Student: The target is prefoldin subunit 1 from Dipodascaceae: MEMQVRAMNTSTELNSVNAQESALNRKIRLSEATENELKEVNGNDLDARVWQGIGKMFLASTVKDQIEQLERERKDYKEQITALGKKKLYLETTLKNVSNALNEMNIKQ

The starting minibinder is: GEEEEEEEERRIARRMAINMRRLAELAEDAENPAALEKLREALRAHGELWDRSDGKPDPEEVVDVLESVLDQ

In silico complex, binder last:
Amino acid sequence: MEMQVRAMNTSTELNSVNAQESALNRKIRLSEATENELKEVNGNDLDARVWQGIGKMFLASTVKDQIEQLERERKDYKEQITALGKKKLYLETTLKNVSNALNEMNIKQ
Amino acid sequence: GEEEEEEEERRIARRMAINMRRLAELAEDAENPAALEKLREALRAHGELWDRSDGKPDPEEVVDVLESVLDQ
Repeated sequence: MEMQVRAMNTSTELNSVNAQESALNRKIRLSEATENELKEVNGNDLDARVWQGIGKMFLASTVKDQIEQLERERKDYKEQITALGKKKLYLETTLKNVSNALNEMNIKQ
Repeated sequence: GEEEEEEEERRIARRMAINMRRLAELAEDAENPAALEKLREALRAHGELWDRSDGKPDPEEVVDVLESVLDQ
């Protein structure tokens, strides 16, 4: 009972970590696409003017400033993915150990 | 599945990038009454979407609303 509950809880947490990792990777891909499209739409003129949406309002900006912001955001996302990777390894190891213990209990019966 | 999702994300990103440029162009042409009115309408429509979405509008809706005004 206790070991089976622990396995379920660990599996649930692993699913959450995988979902978070997937969401962060999507944000990175969208950020890369946004950067590429901003450059292409503006003819690779980094000084070209654009209006950046900030909530309900807009801020006058440049392609260069937007690219720098997108790069900072991607760095943050990648750091989060690295942290999730460490948690994922721990959870996978825990689940393997619990599963092995459950299997050994069944065999000795 | 994933390839189709990535292509749709790129399409939305391109449309938004075009909107961001067009807004800046209207602002630079604001001495033109027609350009100023279009800019005001775009800002009004964006703010209304933001309000009815409780500050969390769907990115595609943001693109659609701005594009609709700008294409007039």

Tutor: All structures and binding effects here are predicted from modelled interfaces, not measured.

Student: Binder I18 rests against target V41. How does the replacement I18V compare with the starting design, our running best?

Tutor: It probably matches it. Valine still reaches V41, so a smaller branched side chain seems sufficient.

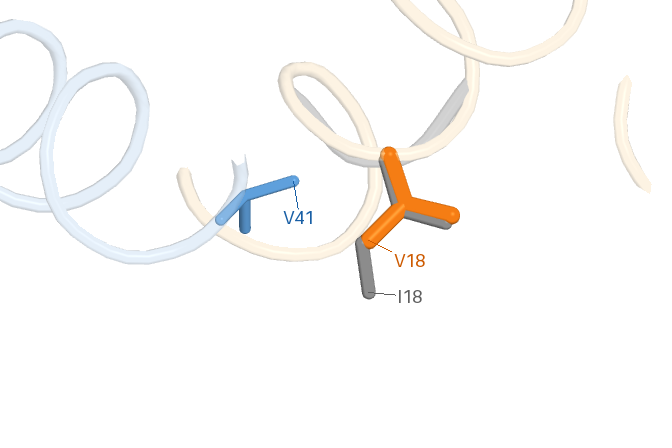
I18V beside target V41, with the old side chain gray, the new one orange and target residues blue. Only one of the repeated predictions is pictured each time, with dashes for its possible hydrogen bonds; a bond that most other predictions lack is treated as absent in the text.

Student: Binder A24 lies against target R49 and V50, and binder L43 against W51 and F58. True or false: A24V with L43P would outperform the running best.

Tutor: False, a tie is predicted. V24 meets target V50 and W51, while P43 keeps only F58. Proline usually strains a helix, but new contacts, such as binder A42 with F58, may compensate.

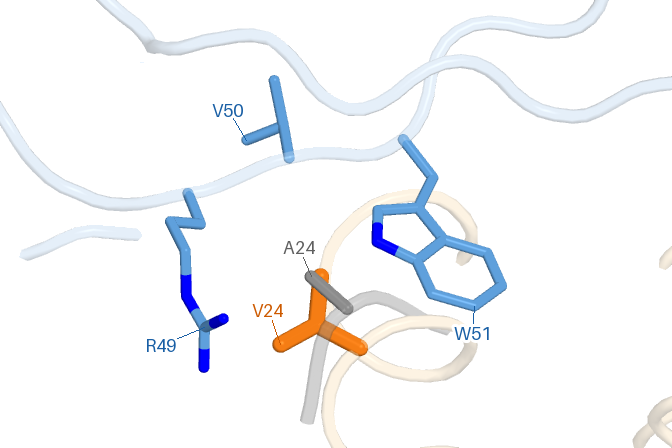
A24V with target R49, V50 and W51.

Student: Binder E6 grazes target R29, and binder L23 nestles against W51 and F58. What happens with E6S and L23F?

Tutor: Binding probably deteriorates. S6 has no lasting contact, F23 keeps both aromatic partners, and binder R21 and H46 switch hydrogen-bond partners. The larger ring may displace its neighbors, but neither replacement can be singled out.

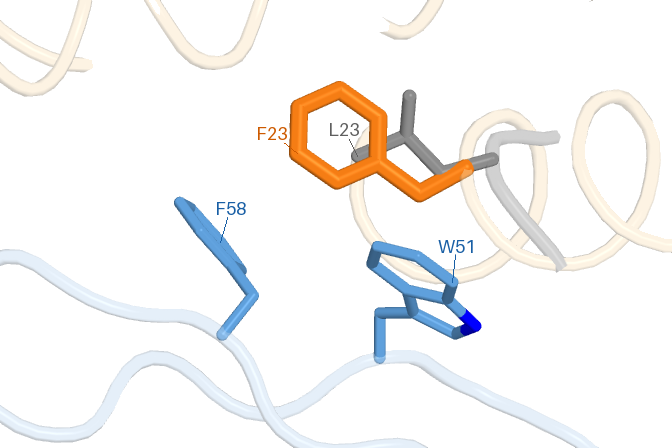
L23F with target W51 and F58.

Student: Binder A17 sits against target E37, L38 and V41. How does A17G compare with the running best?

Tutor: It probably does about as well. Glycine only brushes L38 and V41, but binder E9 and R10 gain contacts, perhaps offsetting the missing methyl group.

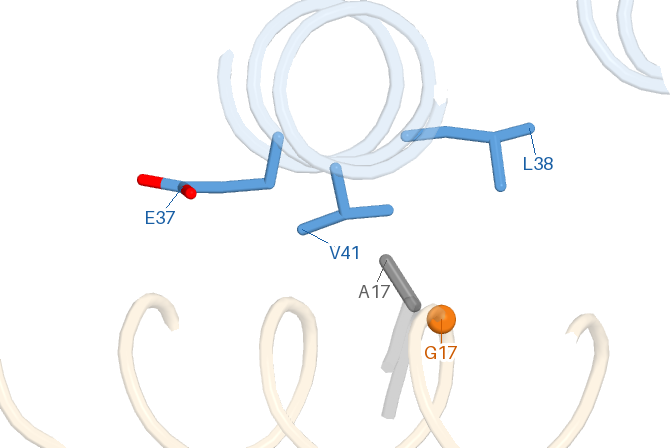
A17G with target E37, L38 and V41.

Student: Binder E5 forms a salt bridge with target R26. True or false: E5M would beat the running best.

Tutor: False, they are expected to tie. Methionine finds no stable partner, suggesting that the salt bridge contributes little.

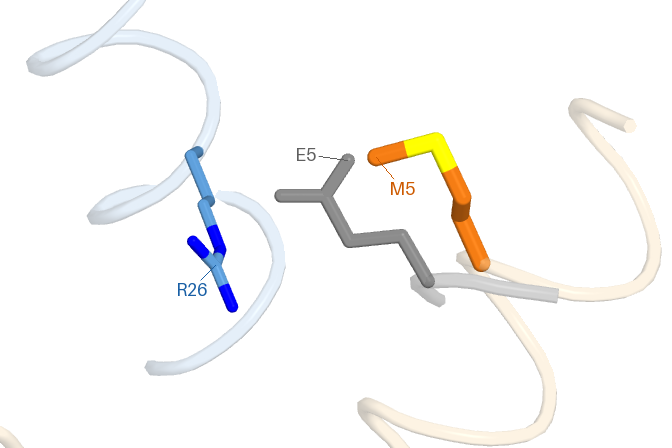
E5M near target R26.

Student: Binder E9 skims target R26, R29 and L30, while binder V65 has no consistent target contact. What happens with E9D and V65A?

Tutor: Binding probably improves, and this mutant becomes the running best. D9 forms salt bridges with both arginines and touches L30, which binder P59 now also reaches. A65 stays off the interface. The shorter acid plausibly fits this positive patch better, though the replacements are not tried separately.

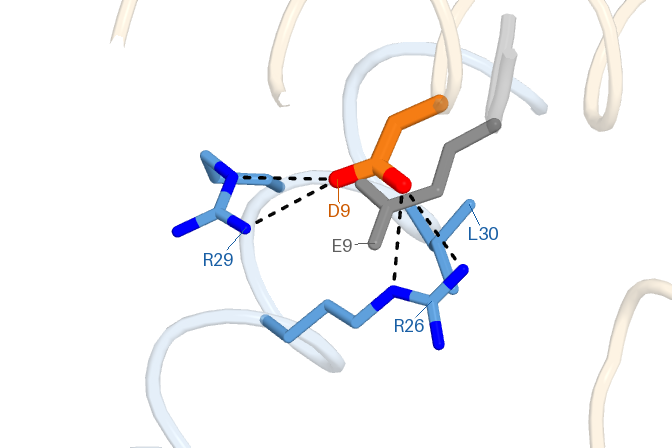
E9D with target R26, R29 and L30.

Student: Binder A13 fits against target A33 and T34. How does A13S measure up to the running best?

Tutor: It probably underperforms. Serine keeps A33 and hydrogen-bonds to T34, but binder D9 loses its bridge to R29, and P59 loses L30. A hydroxyl may suit this close spot less than a plain methyl group, despite the added bond.

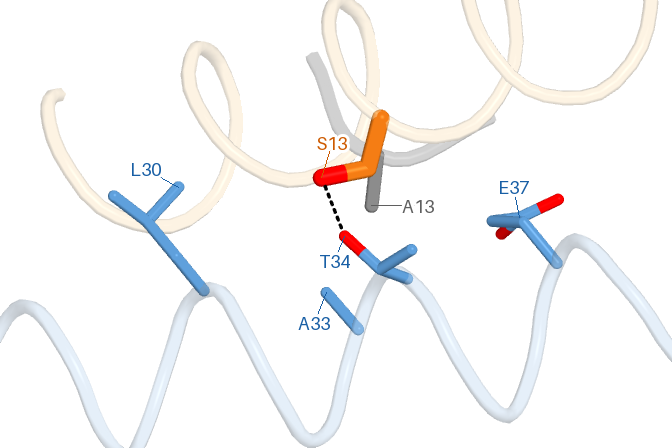
A13S with target L30, A33, T34 and E37.

Student: Binder A13 again touches target A33 and T34, and binder loop residue D58 lightly touches R26. True or false: A13P with D58I would outperform the running best.

Tutor: False, it is predicted to fare far worse, with no reliable bound arrangement. Proline may distort the first helix, or the loop may need its aspartate. The pair leaves the cause open.

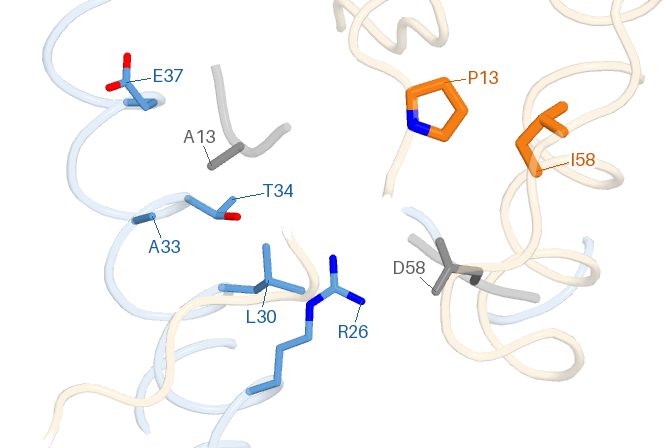
A13P and D58I laid onto the earlier design's pose, with target R26, L30, A33, T34 and E37.

Student: Binder L39 leans on target W51. What happens with L39F?

Tutor: Binding probably stays level. Phenylalanine also meets W51, so either hydrophobic shape seems acceptable.

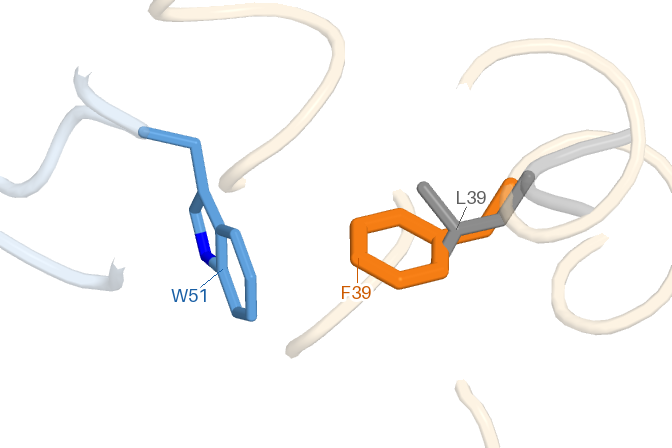
L39F beside target W51.

Student: Binder M20 touches target L38, V50, W51 and Q66, and its backbone hydrogen-bonds to that of W51. Binder W50 lies along target G55 and K56, hydrogen-bonding to the G55 backbone. How does M20Q with W50F compare?

Tutor: It probably matches the running best. Q20 retains only W51, including the backbone bond, and F50 keeps the packing without the hydrogen bond. The surviving contacts may be the ones that matter most.

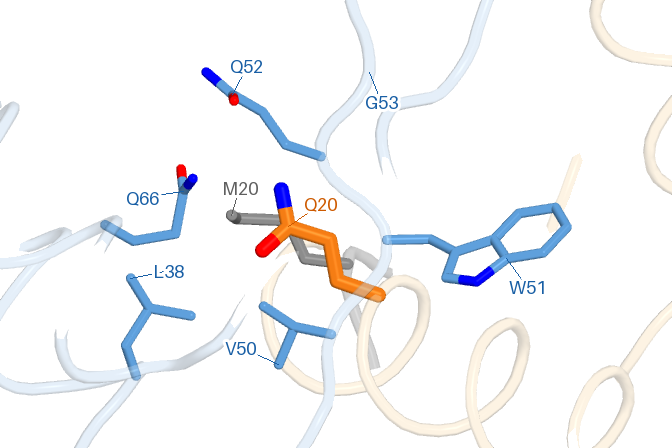
M20Q with target L38, V50, W51, Q52, G53 and Q66.

Student: Binder H46 touches target K56 and F58 and hydrogen-bonds to the G55 backbone. True or false: H46Q would outperform the running best.

Tutor: True, by prediction, so it becomes the running best. Glutamine lies against target G53 and hydrogen-bonds to the backbones of G55 and M57, while binder M20, A24 and A42 gain contacts. Its flexible amide likely suits the exposed backbone of this turn better than a rigid ring.

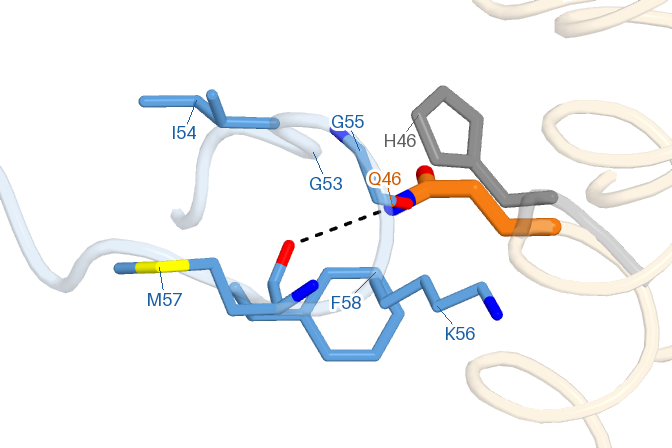
H46Q with target G53, I54, G55, K56, M57 and F58.

Student: Binder R21 rests on target V41 and hydrogen-bonds to its backbone. What happens with R21K?

Tutor: Binding probably holds steady. Lysine, also long and positive, preserves both interactions.

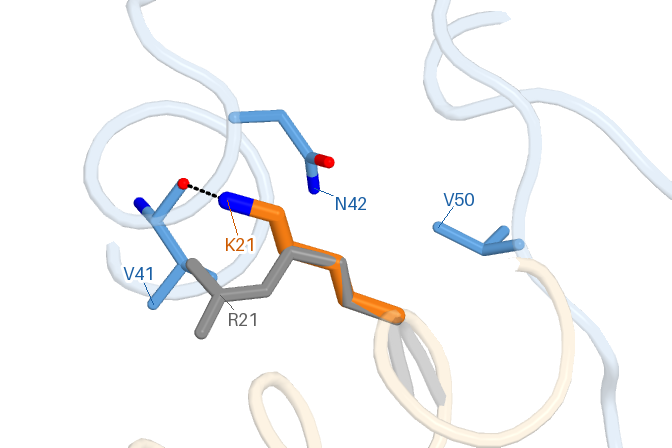
R21K with target V41, N42 and V50.

Student: Binder E8 only just reaches target R26. How does E8R compare with the running best?

Tutor: It probably comes out even. R8 puts a positive charge near R26, but at this fringe position the repulsion seems to matter little.

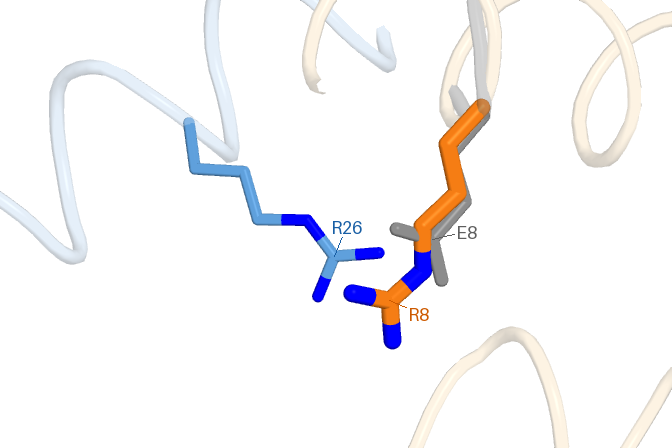
E8R near target R26.

Student: Binder D9 touches target R26 and forms salt bridges with R26 and R29. True or false: D9Q would beat the running best.

Tutor: False, the prediction is a tie. Glutamine hydrogen-bonds to the R26 backbone and lies against R29 and L30. So the earlier gain may reflect a good polar fit more than charge itself.

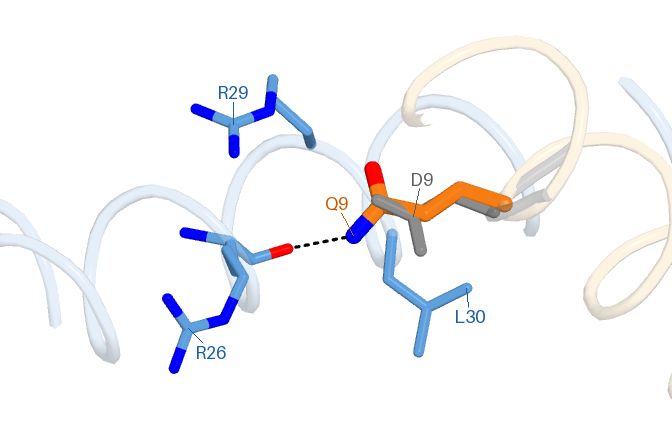
D9Q with target R26, R29 and L30.

Student: Binder A17 contacts target E37, L38 and V41, while binder Q46 touches G53 and bonds to the G55 and M57 backbones. What happens with A17L and Q46T?

Tutor: Binding probably deteriorates sharply, and no dependable placement emerges. Leucine may crowd a site that accepts alanine or glycine, and threonine may be too short to reach the turn. Either or both could be responsible.

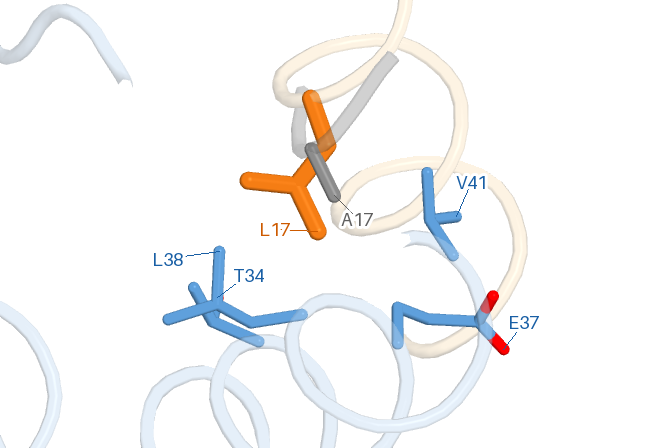
A17L with target T34, E37, L38 and V41.

Student: Binder A27 touches target W51. How does A27I compare with the running best?

Tutor: It probably falls short. Isoleucine still touches W51, but binder L23 and A24 lose hold of that ring, and A24 also loses R49. The added bulk likely props the helix away from the target.

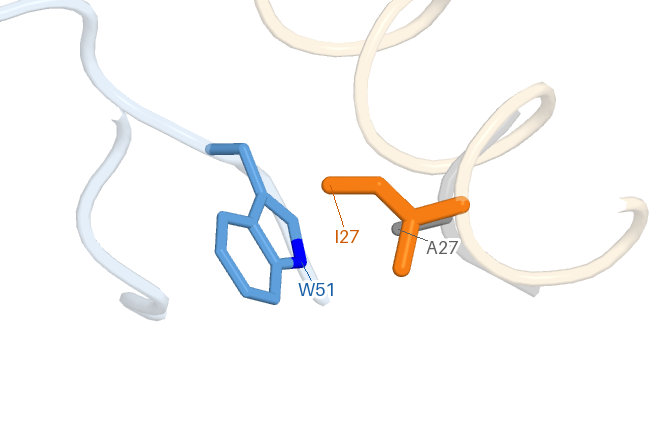
A27I beside target W51.

Student: Back to binder E8, which grazes target R26. True or false: E8Q would outperform the running best.

Tutor: False, they would probably tie. Glutamine makes no lasting contact. With negative, positive and neutral residues faring alike, this position appears unimportant for binding.

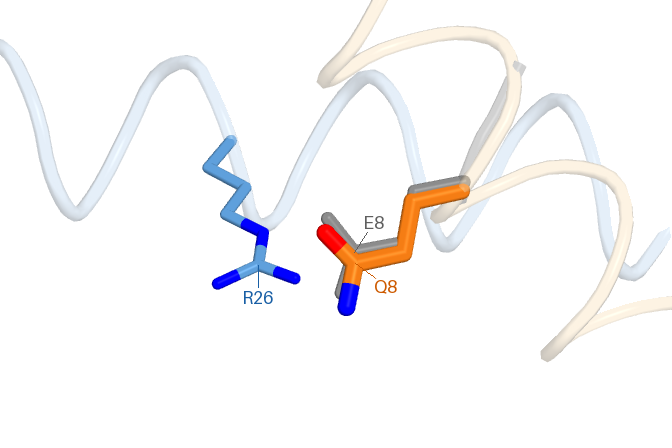
E8Q near target R26.

Student: Binder E41 has no regular target partner, and binder G47 brushes target G55 and K56. What happens with E41R and G47A?

Tutor: Binding probably stays level. R41 remains off the interface, and A47 settles against K56. Binder Q46 gains K56 and F58 but loses G53, so contacts seem to be traded without net benefit.

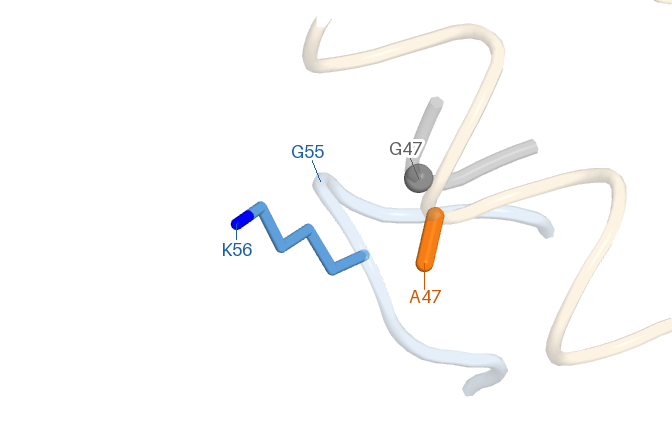
G47A with target G55 and K56.

Student: Which design is best overall?

Tutor: The one carrying E9D, V65A and H46Q, predicted to bind far better than the start, with a confidently modelled interface: GEEEEEEEDRRIARRMAINMRRLAELAEDAENPAALEKLREALRAQGELWDRSDGKPDPEEVVDALESVLDQ

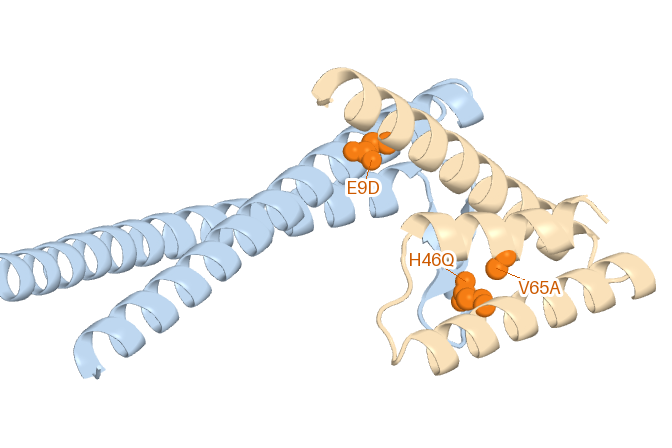
The final complex, with the target pale blue, the binder pale orange and side chains that differ from the start as orange spheres.

Student: What does this target want from a binder?

Tutor: The predictions favor a first helix lying close along the target's, with small residues at binder positions 13 and 17: alanine at 13, alanine or glycine at 17. Position 9 suits aspartate or glutamine beside target R26 and R29.

Target W51 and F58 are covered by hydrophobic side chains at binder positions 23, 24, 27, 39, 42 and 43, with 27 best kept small, while position 20 pairs its backbone with W51. At binder position 46, the predictions favor glutamine, whose amide reaches the backbone of target G55 and M57. Binder positions 5 and 8 look permissive, and 18 and 21 accept similar residues.

Avoid serine at 13 and isoleucine at 27. The pairs E6S with L23F, A13P with D58I, and A17L with Q46T are also predicted to weaken binding, though the blame within each is unresolved.